# Antibody edits against an HTH arsR-type domain-containing protein

The target is an HTH arsR-type domain-containing protein from Cyanobacteriota: MQSISPTIISGFHALSDPLRITILELLREQELCVCELGEALGVTGSKLSFHLKTLKDAGLVRSRQEGRWIYYGLNLAQFVALEQYLSEYRRFSQILPARPCT

The starting antibody Fv, numbered sequentially along each chain: VH: QVQLVQSGAEVKKPGASVKVSCKGSGYNFNLGAILWVRQAPGQRLEWIGEIYPLRQFTYYNQKFKGRVTLTVDISASTAYMELSSLRSEDTAVYYCARIFVDARTLEVSMVWGQGTLVTVSS VL: DVVMTQSPLSLPVTPGEPASISCRSSQSLLNSDGNNFLNWYLQKPGQSPQLLIYGGSNRASGVPDRFSGSGSGTDFTLKISRVEAEDVGVYYCMQEIDNTETFGQGTKVEIK

Structure prediction before any mutation:
Amino acid sequence: MQSISPTIISGFHALSDPLRITILELLREQELCVCELGEALGVTGSKLSFHLKTLKDAGLVRSRQEGRWIYYGLNLAQFVALEQYLSEYRRFSQILPARPCT
Amino acid sequence: QVQLVQSGAEVKKPGASVKVSCKGSGYNFNLGAILWVRQAPGQRLEWIGEIYPLRQFTYYNQKFKGRVTLTVDISASTAYMELSSLRSEDTAVYYCARIFVDARTLEVSMVWGQGTLVTVSS
Amino acid sequence: DVVMTQSPLSLPVTPGEPASISCRSSQSLLNSDGNNFLNWYLQKPGQSPQLLIYGGSNRASGVPDRFSGSGSGTDFTLKISRVEAEDVGVYYCMQEIDNTETFGQGTKVEIK
Repeated sequence: MQSISPTIISGFHALSDPLRITILELLREQELCVCELGEALGVTGSKLSFHLKTLKDAGLVRSRQEGRWIYYGLNLAQFVALEQYLSEYRRFSQILPARPCT
Repeated sequence: QVQLVQSGAEVKKPGASVKVSCKGSGYNFNLGAILWVRQAPGQRLEWIGEIYPLRQFTYYNQKFKGRVTLTVDISASTAYMELSSLRSEDTAVYYCARIFVDARTLEVSMVWGQGTLVTVSS
Repeated sequence: DVVMTQSPLSLPVTPGEPASISCRSSQSLLNSDGNNFLNWYLQKPGQSPQLLIYGGSNRASGVPDRFSGSGSGTDFTLKISRVEAEDVGVYYCMQEIDNTETFGQGTKVEIK
């Protein structure tokens, strides 16, 4: 049995939340700080900090500090890793018939 | 000025459905969550769910177990809450609300609709 | 399921005096980043609710500084340093951990 990289599992976990998906959609075109995300989403920075940490720990976003502001952006390498994992099912999908139940 | 204006009071029989509208004005409706909360007579506030207009992602209170549907019509700047299979305990005032965050000042405020009374009686 | 418990449920007050409302959650509202998922609302008689405090201790825009929130984890307090007649109504705490939201039972504040 092969082990699965922890970042694959955490990546899919982080993607399984509507607010986190919405955050990622906003980050598709530019880096944004917590306050800009809060303004766009209509949520407070305290609510956002949990979700941004989940995304960052899963490798889906990176942060950088500029002055007193922390900006978030997508980490595309992690998106590629998740895509490659899913594509393995498609590339090697020879599906054997089920064994009869007794 | 920023407003959320809800549809008028409704009287329903058990087993029916109700759809409450919440029209926003004075701001850009495209983004930002719309929250839905209700209050039965003499009872606490109760969260129903919230919807993010971008791709219409939703969170629901599990107590409603698929009886509630939240939608938005961005072109009409209107959010909708539909509650089906109505019971007498669904009699309540239903509110919509939205949080505003000003990225420059970091100020947070909240705007509520006026409430919509839904009465479920046989 | 997170249970929110307020005390007292009724709080008669004299204008000019301080008031304090407790809110306790059945599980910690403190996240790993040190933020608390706890809000306070006021519903004045005949009105929609209004946000007073978010994140445990931050005042919403336009909320007078006589209102303050404190506490962390499972125990939170809303204080009014000098109660005014306009402060009457029902006060609710609300948790929002795990993308669910639960209100306390409410504390009715009224003038003696």

All structures and binding outcomes here are computed predictions, and none is measured.

## Around target K47, T22 and A40

Which is predicted to bind more strongly, the light-chain E96R mutant or the starting design? The starting design, by far, so it serves as the working design. Light-chain E96, in CDR-L3, lies just within reach of target T44 and K47. With arginine there, the complex cannot be modelled reliably. A likely reason is that the edit puts a positive charge beside the target's lysine.

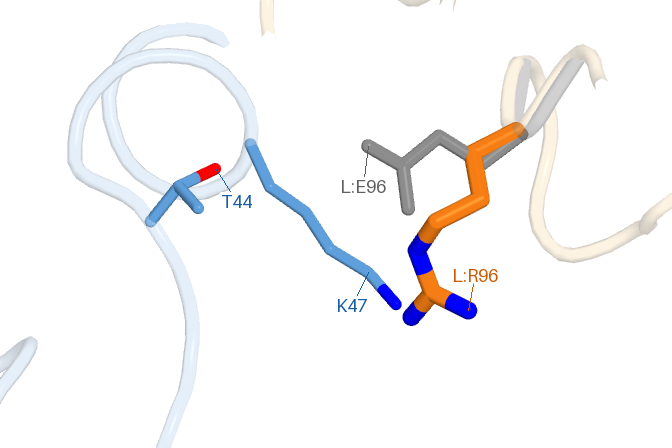
Light-chain E96R is laid onto the earlier pose, with the old side chain gray, the new one orange, and target T44 and K47 blue. These views use one predicted model apiece and draw its polar contacts as dashes; some don't hold up in repeat predictions, and the text doesn't count them.

Does heavy-chain L54Y cost anything in binding? No, it gains predicted binding and joins the working design. The CDR-H2 leucine rests against target E25, whereas tyrosine lies against T22 and L26, plausibly because its ring can span a turn of the helix. Elsewhere, light-chain S32 settles against target K53, and light-chain E96 against target K47.

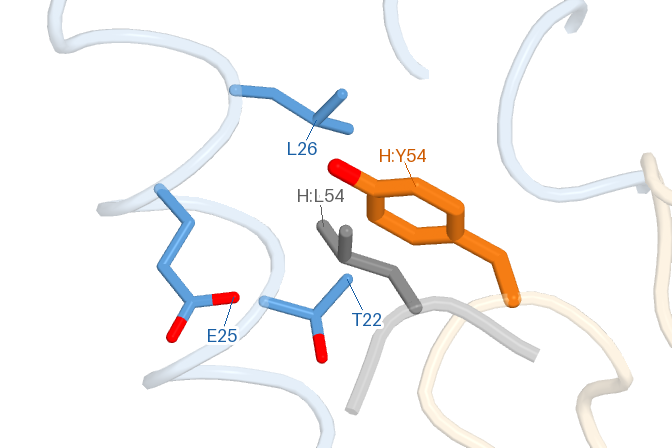
Heavy-chain L54Y is shown with target T22, E25 and L26.

Is the heavy-chain L31G mutant worse at binding than the working design? Yes, it is predicted to be far worse, and leucine stays. This CDR-H1 leucine only grazes target A40. With glycine, the antibody adopts a different pose, leaving the residue near target C35 and E39. Glycine may loosen the loop, but so faint a contact does not explain so large a loss.

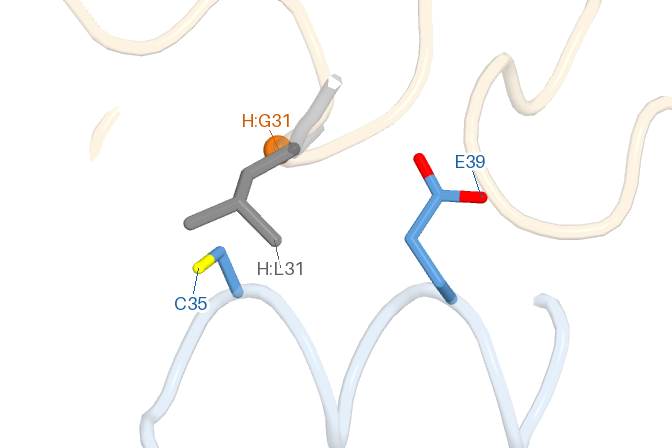
Heavy-chain L31G is shown near target C35 and E39, with the old binder laid onto the new pose.

## Along the target loop from G42 to T44

What is the expected outcome of heavy-chain Y54W and D102P with light-chain Y54N? Probably diminished binding, so none is kept. Tryptophan still covers target T22 and L26, and proline removes a CDR-H3 negative charge near target E39. However, light-chain framework Y54 leans on target T44, while asparagine finds no lasting partner. Heavy-chain V101 and A103 also lose packing with target E39 and C35, respectively. No single edit can be blamed.

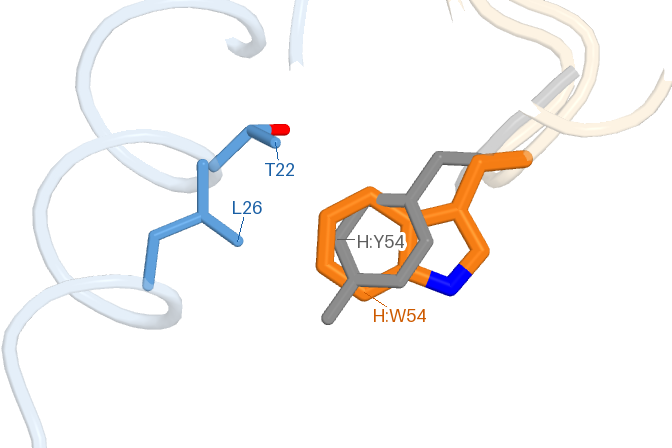
Heavy-chain Y54W is shown with target T22 and L26.

Rank heavy-chain I99L plus light-chain D98G against the working design: which binds more strongly? Neither; the predictions look equivalent, and the working design stands. In CDR-H3, leucine keeps isoleucine's contacts with target G42 and T44 and adds V43. In CDR-L3, glycine only skims target F50, where aspartate sits closely. Light-chain F37 and E96 stop packing against target K47, although E96 gains a hydrogen bond to target T44. These changes may cancel.

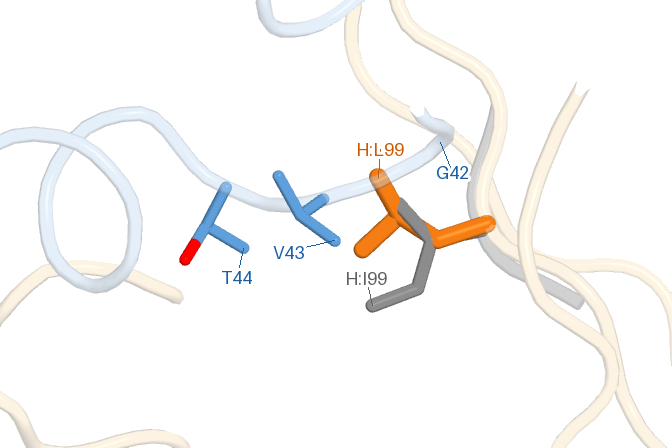
Heavy-chain I99L is shown with target G42, V43 and T44.

Does heavy-chain A33Q with light-chain S32F and E96Y cost any binding? Yes, predicted binding falls, and the edits are dropped. Heavy-chain A33 makes a backbone-to-backbone hydrogen bond with target L41, which glutamine trades for a bond to the G42 backbone. Phenylalanine adds target S49 to serine's contact with K53. Tyrosine stays against target K47, but light-chain E101 loses its salt bridge to that lysine. Either lost bond could matter, despite new contacts elsewhere.

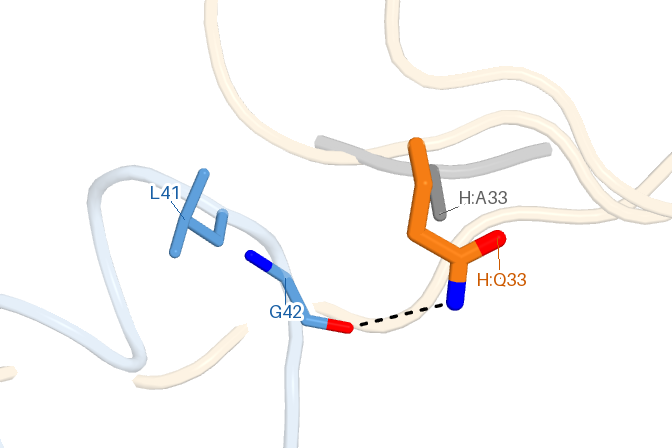
Heavy-chain A33Q is shown with target L41 and G42.

## The target helix from S46 to K53

Is a mutant with light-chain S32F and E96K worse than the working design? Yes, far worse in the prediction, and it is set aside. The original residues touch target K53 and K47, respectively, but the mutant has no dependable placement. Because the previous mutant still docks with S32F, suspicion falls on E96K, which, like E96R, brings a positive charge toward target K47.

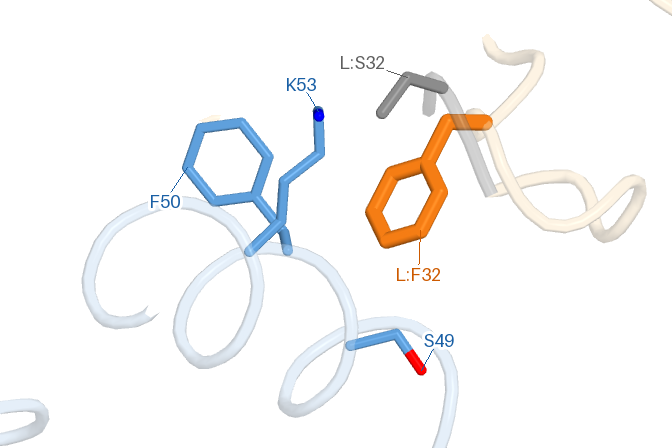
Light-chain S32F is shown with target S49, F50 and K53.

What should we expect from heavy-chain E50L and Y52E with light-chain D33T? Greatly diminished predicted binding, so none carries forward. In the working design, heavy-chain E50 forms a salt bridge with target K47, heavy-chain Y52 covers target L19 and V43, and light-chain D33 brushes target S49. The mutant yields no trustworthy complex. Removing a charge partner and placing an acid against hydrophobic residues are both plausible causes.

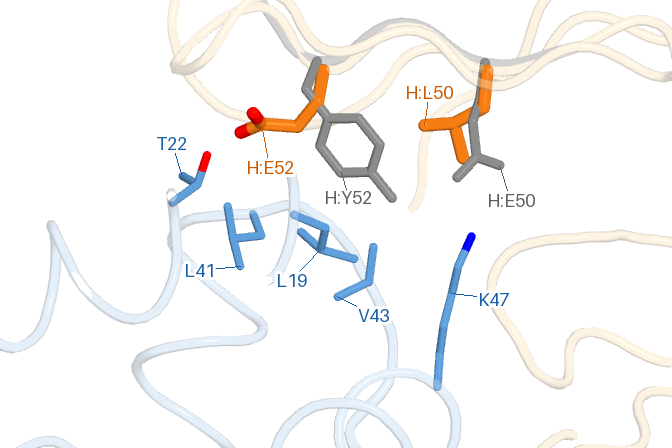
Heavy-chain Y52E and E50L are laid onto the earlier pose beside target L19, T22, L41, V43 and K47.

Which binds more strongly, the mutant with light-chain N36Q and F37L or the working design? The mutant is predicted to be stronger and becomes the working design. In CDR-L1, position 36 hardly reaches target S46 with either amide. Phenylalanine at 37 spreads over target S46, K47 and F50, while leucine keeps only F50. Light-chain I97 now meets F50 too, and light-chain N31 loses its hydrogen bond to target S49. The smaller leucine may let the loops fit better around F50, though the two edits are not separated.

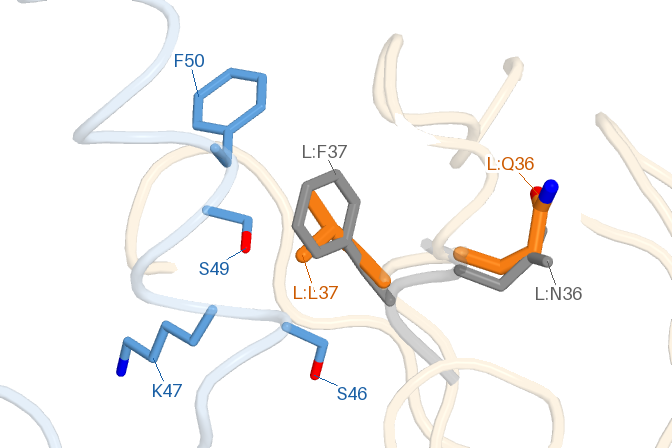
Light-chain F37L and N36Q are shown with target S46, K47, S49 and F50.

Is there a cost to heavy-chain I99L with light-chain N99Y? Yes, modelled binding weakens, and neither is adopted. Leucine again adds target V43. Tyrosine preserves asparagine's hydrogen bonds to target D17 and H51 and presses against both, but light-chain L37 and I97 come away from target F50. The bulky ring may displace its neighbours, a reading supported but not proved by the earlier neutral mutant containing I99L.

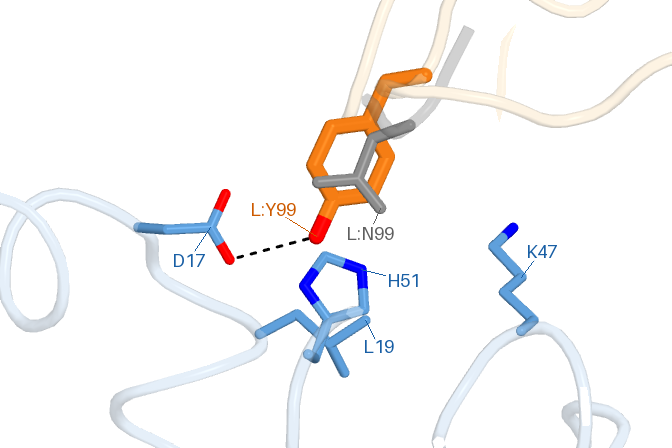
Light-chain N99Y is shown with target D17, L19, K47 and H51.

Is light-chain D98G alone worse than the working design? No, their predicted binding is comparable, and aspartate stays. It now only grazes target F50, and glycine makes similarly faint contact with K47, F50 and H51. Light-chain N31 regains its bond to target S49 without evident benefit. The aspartate side chain seems to contribute little.

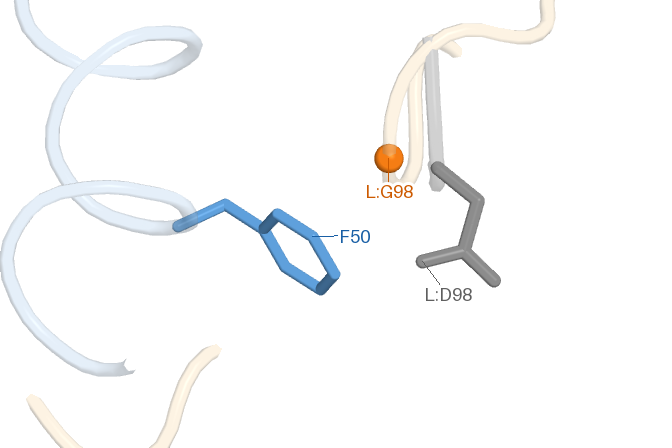
Light-chain D98G is shown with target F50.

## The heavy-chain loops and the edges of the interface

What is the expected outcome of heavy-chain Y52F and V101P with light-chain E96D? Probably diminished binding, leaving the working design as it is. Phenylalanine keeps target L19 and V43 and adds L41, but lacks the hydroxyl that bonds to K47. Proline adds target G42 to valine's contacts with G38 and E39, while heavy-chain I99 loses G42. Aspartate gains a salt bridge to target K47, which apparently cannot offset the other changes. Which edit does the harm is unresolved.

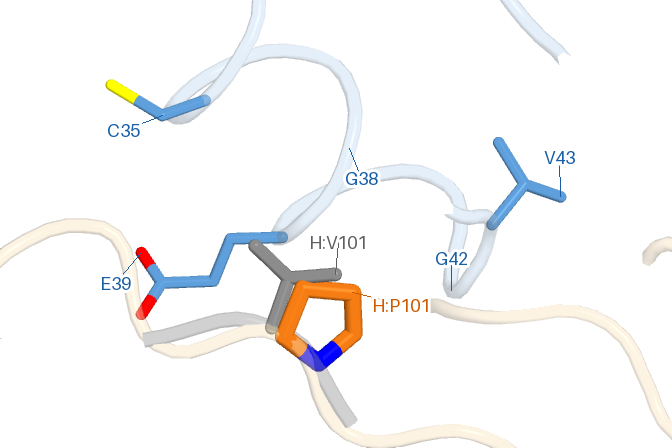
Heavy-chain V101P is shown with target C35, G38, E39, G42 and V43.

Rank heavy-chain L31G against the present working design: which binds more strongly? Neither; they are predicted to be about equal, so leucine remains. Glycine lightly touches target A40, as leucine does, and also L41. Heavy-chain G32 loses its backbone hydrogen bond to target A40, and light-chain S32 leaves target K53. Only light-chain N36Q and F37L distinguish this mutant from the earlier L31G mutant, so an edit's predicted effect can depend on the other chain.

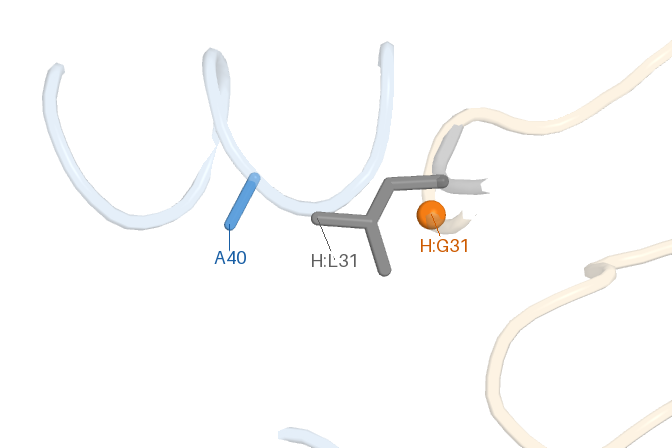
Heavy-chain L31G is shown with target A40.

Do heavy-chain Y52L and Y54T with light-chain E96Y cost any binding? Yes, the predicted loss is large, and all are discarded. Heavy-chain Y52 covers target L19 and V43 and bonds to K47, heavy-chain Y54 covers target T22 and L26, and light-chain E96 adjoins target K47. The mutant cannot be placed with confidence, perhaps because it gives up both rings and an acid beside the lysine at once.

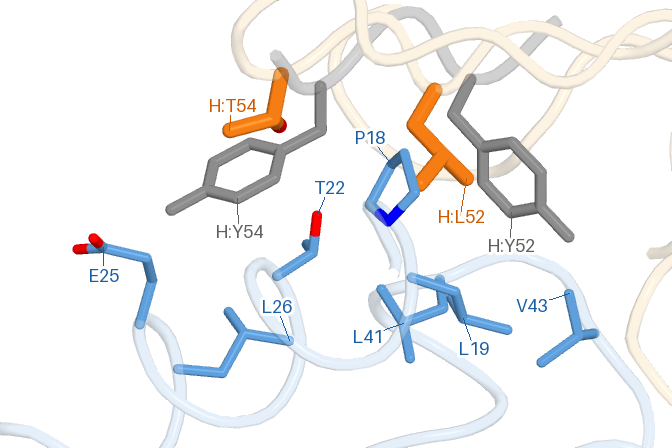
Heavy-chain Y52L and Y54T are laid onto the earlier pose beside target residues including L19, T22, L26 and V43.

Is the mutant with heavy-chain L31G, R55K and D102S worse at binding? No, it is predicted to be better and becomes the working design. Lysine preserves arginine's salt bridge with target E25, and glycine again costs the neighbouring backbone bond to target A40. Serine replaces an aspartate close to target E39. Relief of that repulsion is a reasonable explanation, but D102S is not tested alone, and the earlier mutant containing D102P removes the same charge without a net gain.

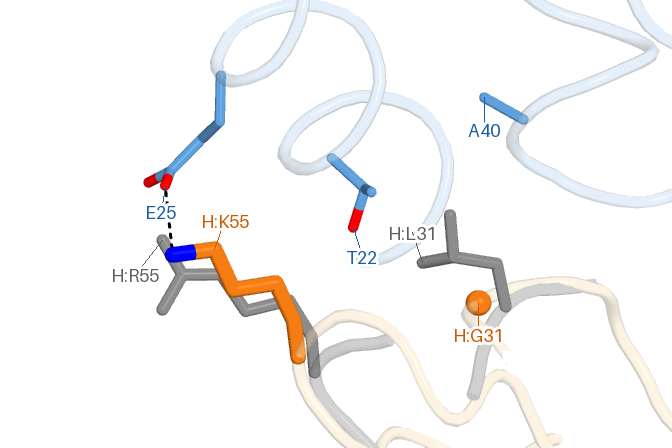
Heavy-chain R55K and L31G are shown with target T22, E25 and A40.

What is expected of heavy-chain Y59F and S102R with light-chain L37V? Probably unchanged binding, so the edits are not kept. Phenylalanine stays against target P18 and L19 but forfeits tyrosine's hydrogen bonds to D17 and the L19 backbone. Arginine, like serine, scarcely reaches target E39, and valine retains leucine's contact with target F50. New contacts, including a hydrogen bond from light-chain S32 to target K53, may compensate for the lost hydroxyl.

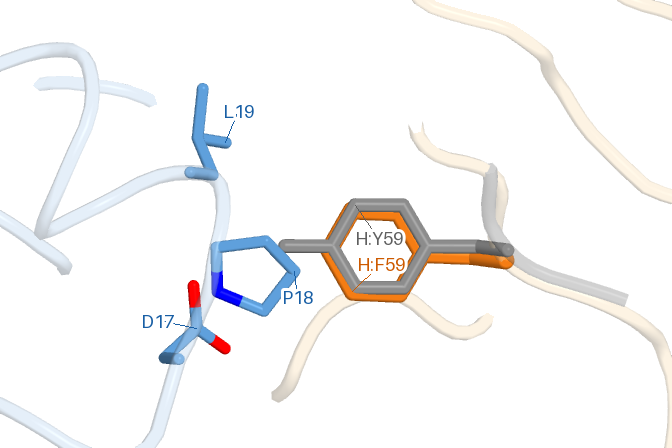
Heavy-chain Y59F is shown with target D17, P18 and L19.

Which binds more strongly, light-chain L30H or the working design? Neither; they look equivalent in the prediction, and leucine stays. This CDR-L1 position makes no persistent target contact with either side chain, which probably explains its tolerance. Nearby, light-chain N31 and S32 gain hydrogen bonds to the target's S49 backbone and K53, respectively, with no clear effect.

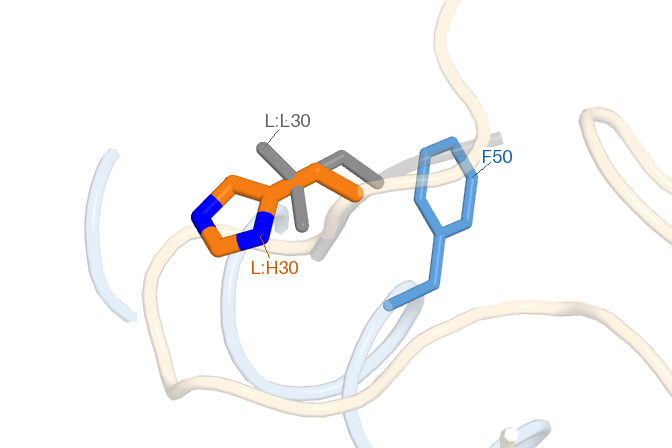
Light-chain L30H is shown with target F50.

## The whole interface

The best design carries heavy-chain L31G, L54Y, R55K and D102S with light-chain N36Q and F37L. It is predicted to bind far better than the start, with moderate confidence in the modelled interface.

Its sequence: VH: QVQLVQSGAEVKKPGASVKVSCKGSGYNFNGGAILWVRQAPGQRLEWIGEIYPYKQFTYYNQKFKGRVTLTVDISASTAYMELSSLRSEDTAVYYCARIFVSARTLEVSMVWGQGTLVTVSS VL: DVVMTQSPLSLPVTPGEPASISCRSSQSLLNSDGNQLLNWYLQKPGQSPQLLIYGGSNRASGVPDRFSGSGSGTDFTLKISRVEAEDVGVYYCMQEIDNTETFGQGTKVEIK

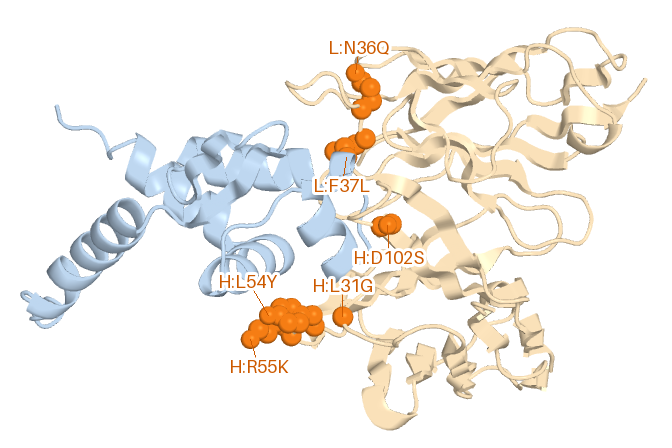
The final complex shows the target in pale blue, the binder in pale orange, and side chains that differ from the start as orange spheres.

The predictions favor aromatic side chains at heavy-chain 52, 54, 57 and 59 over the target patch of P18, L19, T22, L26 and V43, with a positive residue at heavy-chain 55 facing target E25. Heavy-chain A33 bonds to the backbone of target L41, while nonpolar heavy-chain I99, V101, A103 and L106 follow the target from C35 to T44 and reach W69.

They also favor acids around target K47, supplied by heavy-chain E50 and light-chain E96 and E101. An aliphatic residue at light-chain 37 suits target F50, tyrosine at light-chain 54 suits target T44, and a compact hydrogen-bonding residue at light-chain 99 suits target D17 and H51. Many of these preferences rest on combined edits or on contacts alone.

The clearest thing to avoid is a positive charge at light-chain 96. More tentatively, the predictions disfavor stripping the CDR-H2 rings, adding bulk at heavy-chain 33 or light-chain 99, and leaving an acid at heavy-chain 102 beside target E39.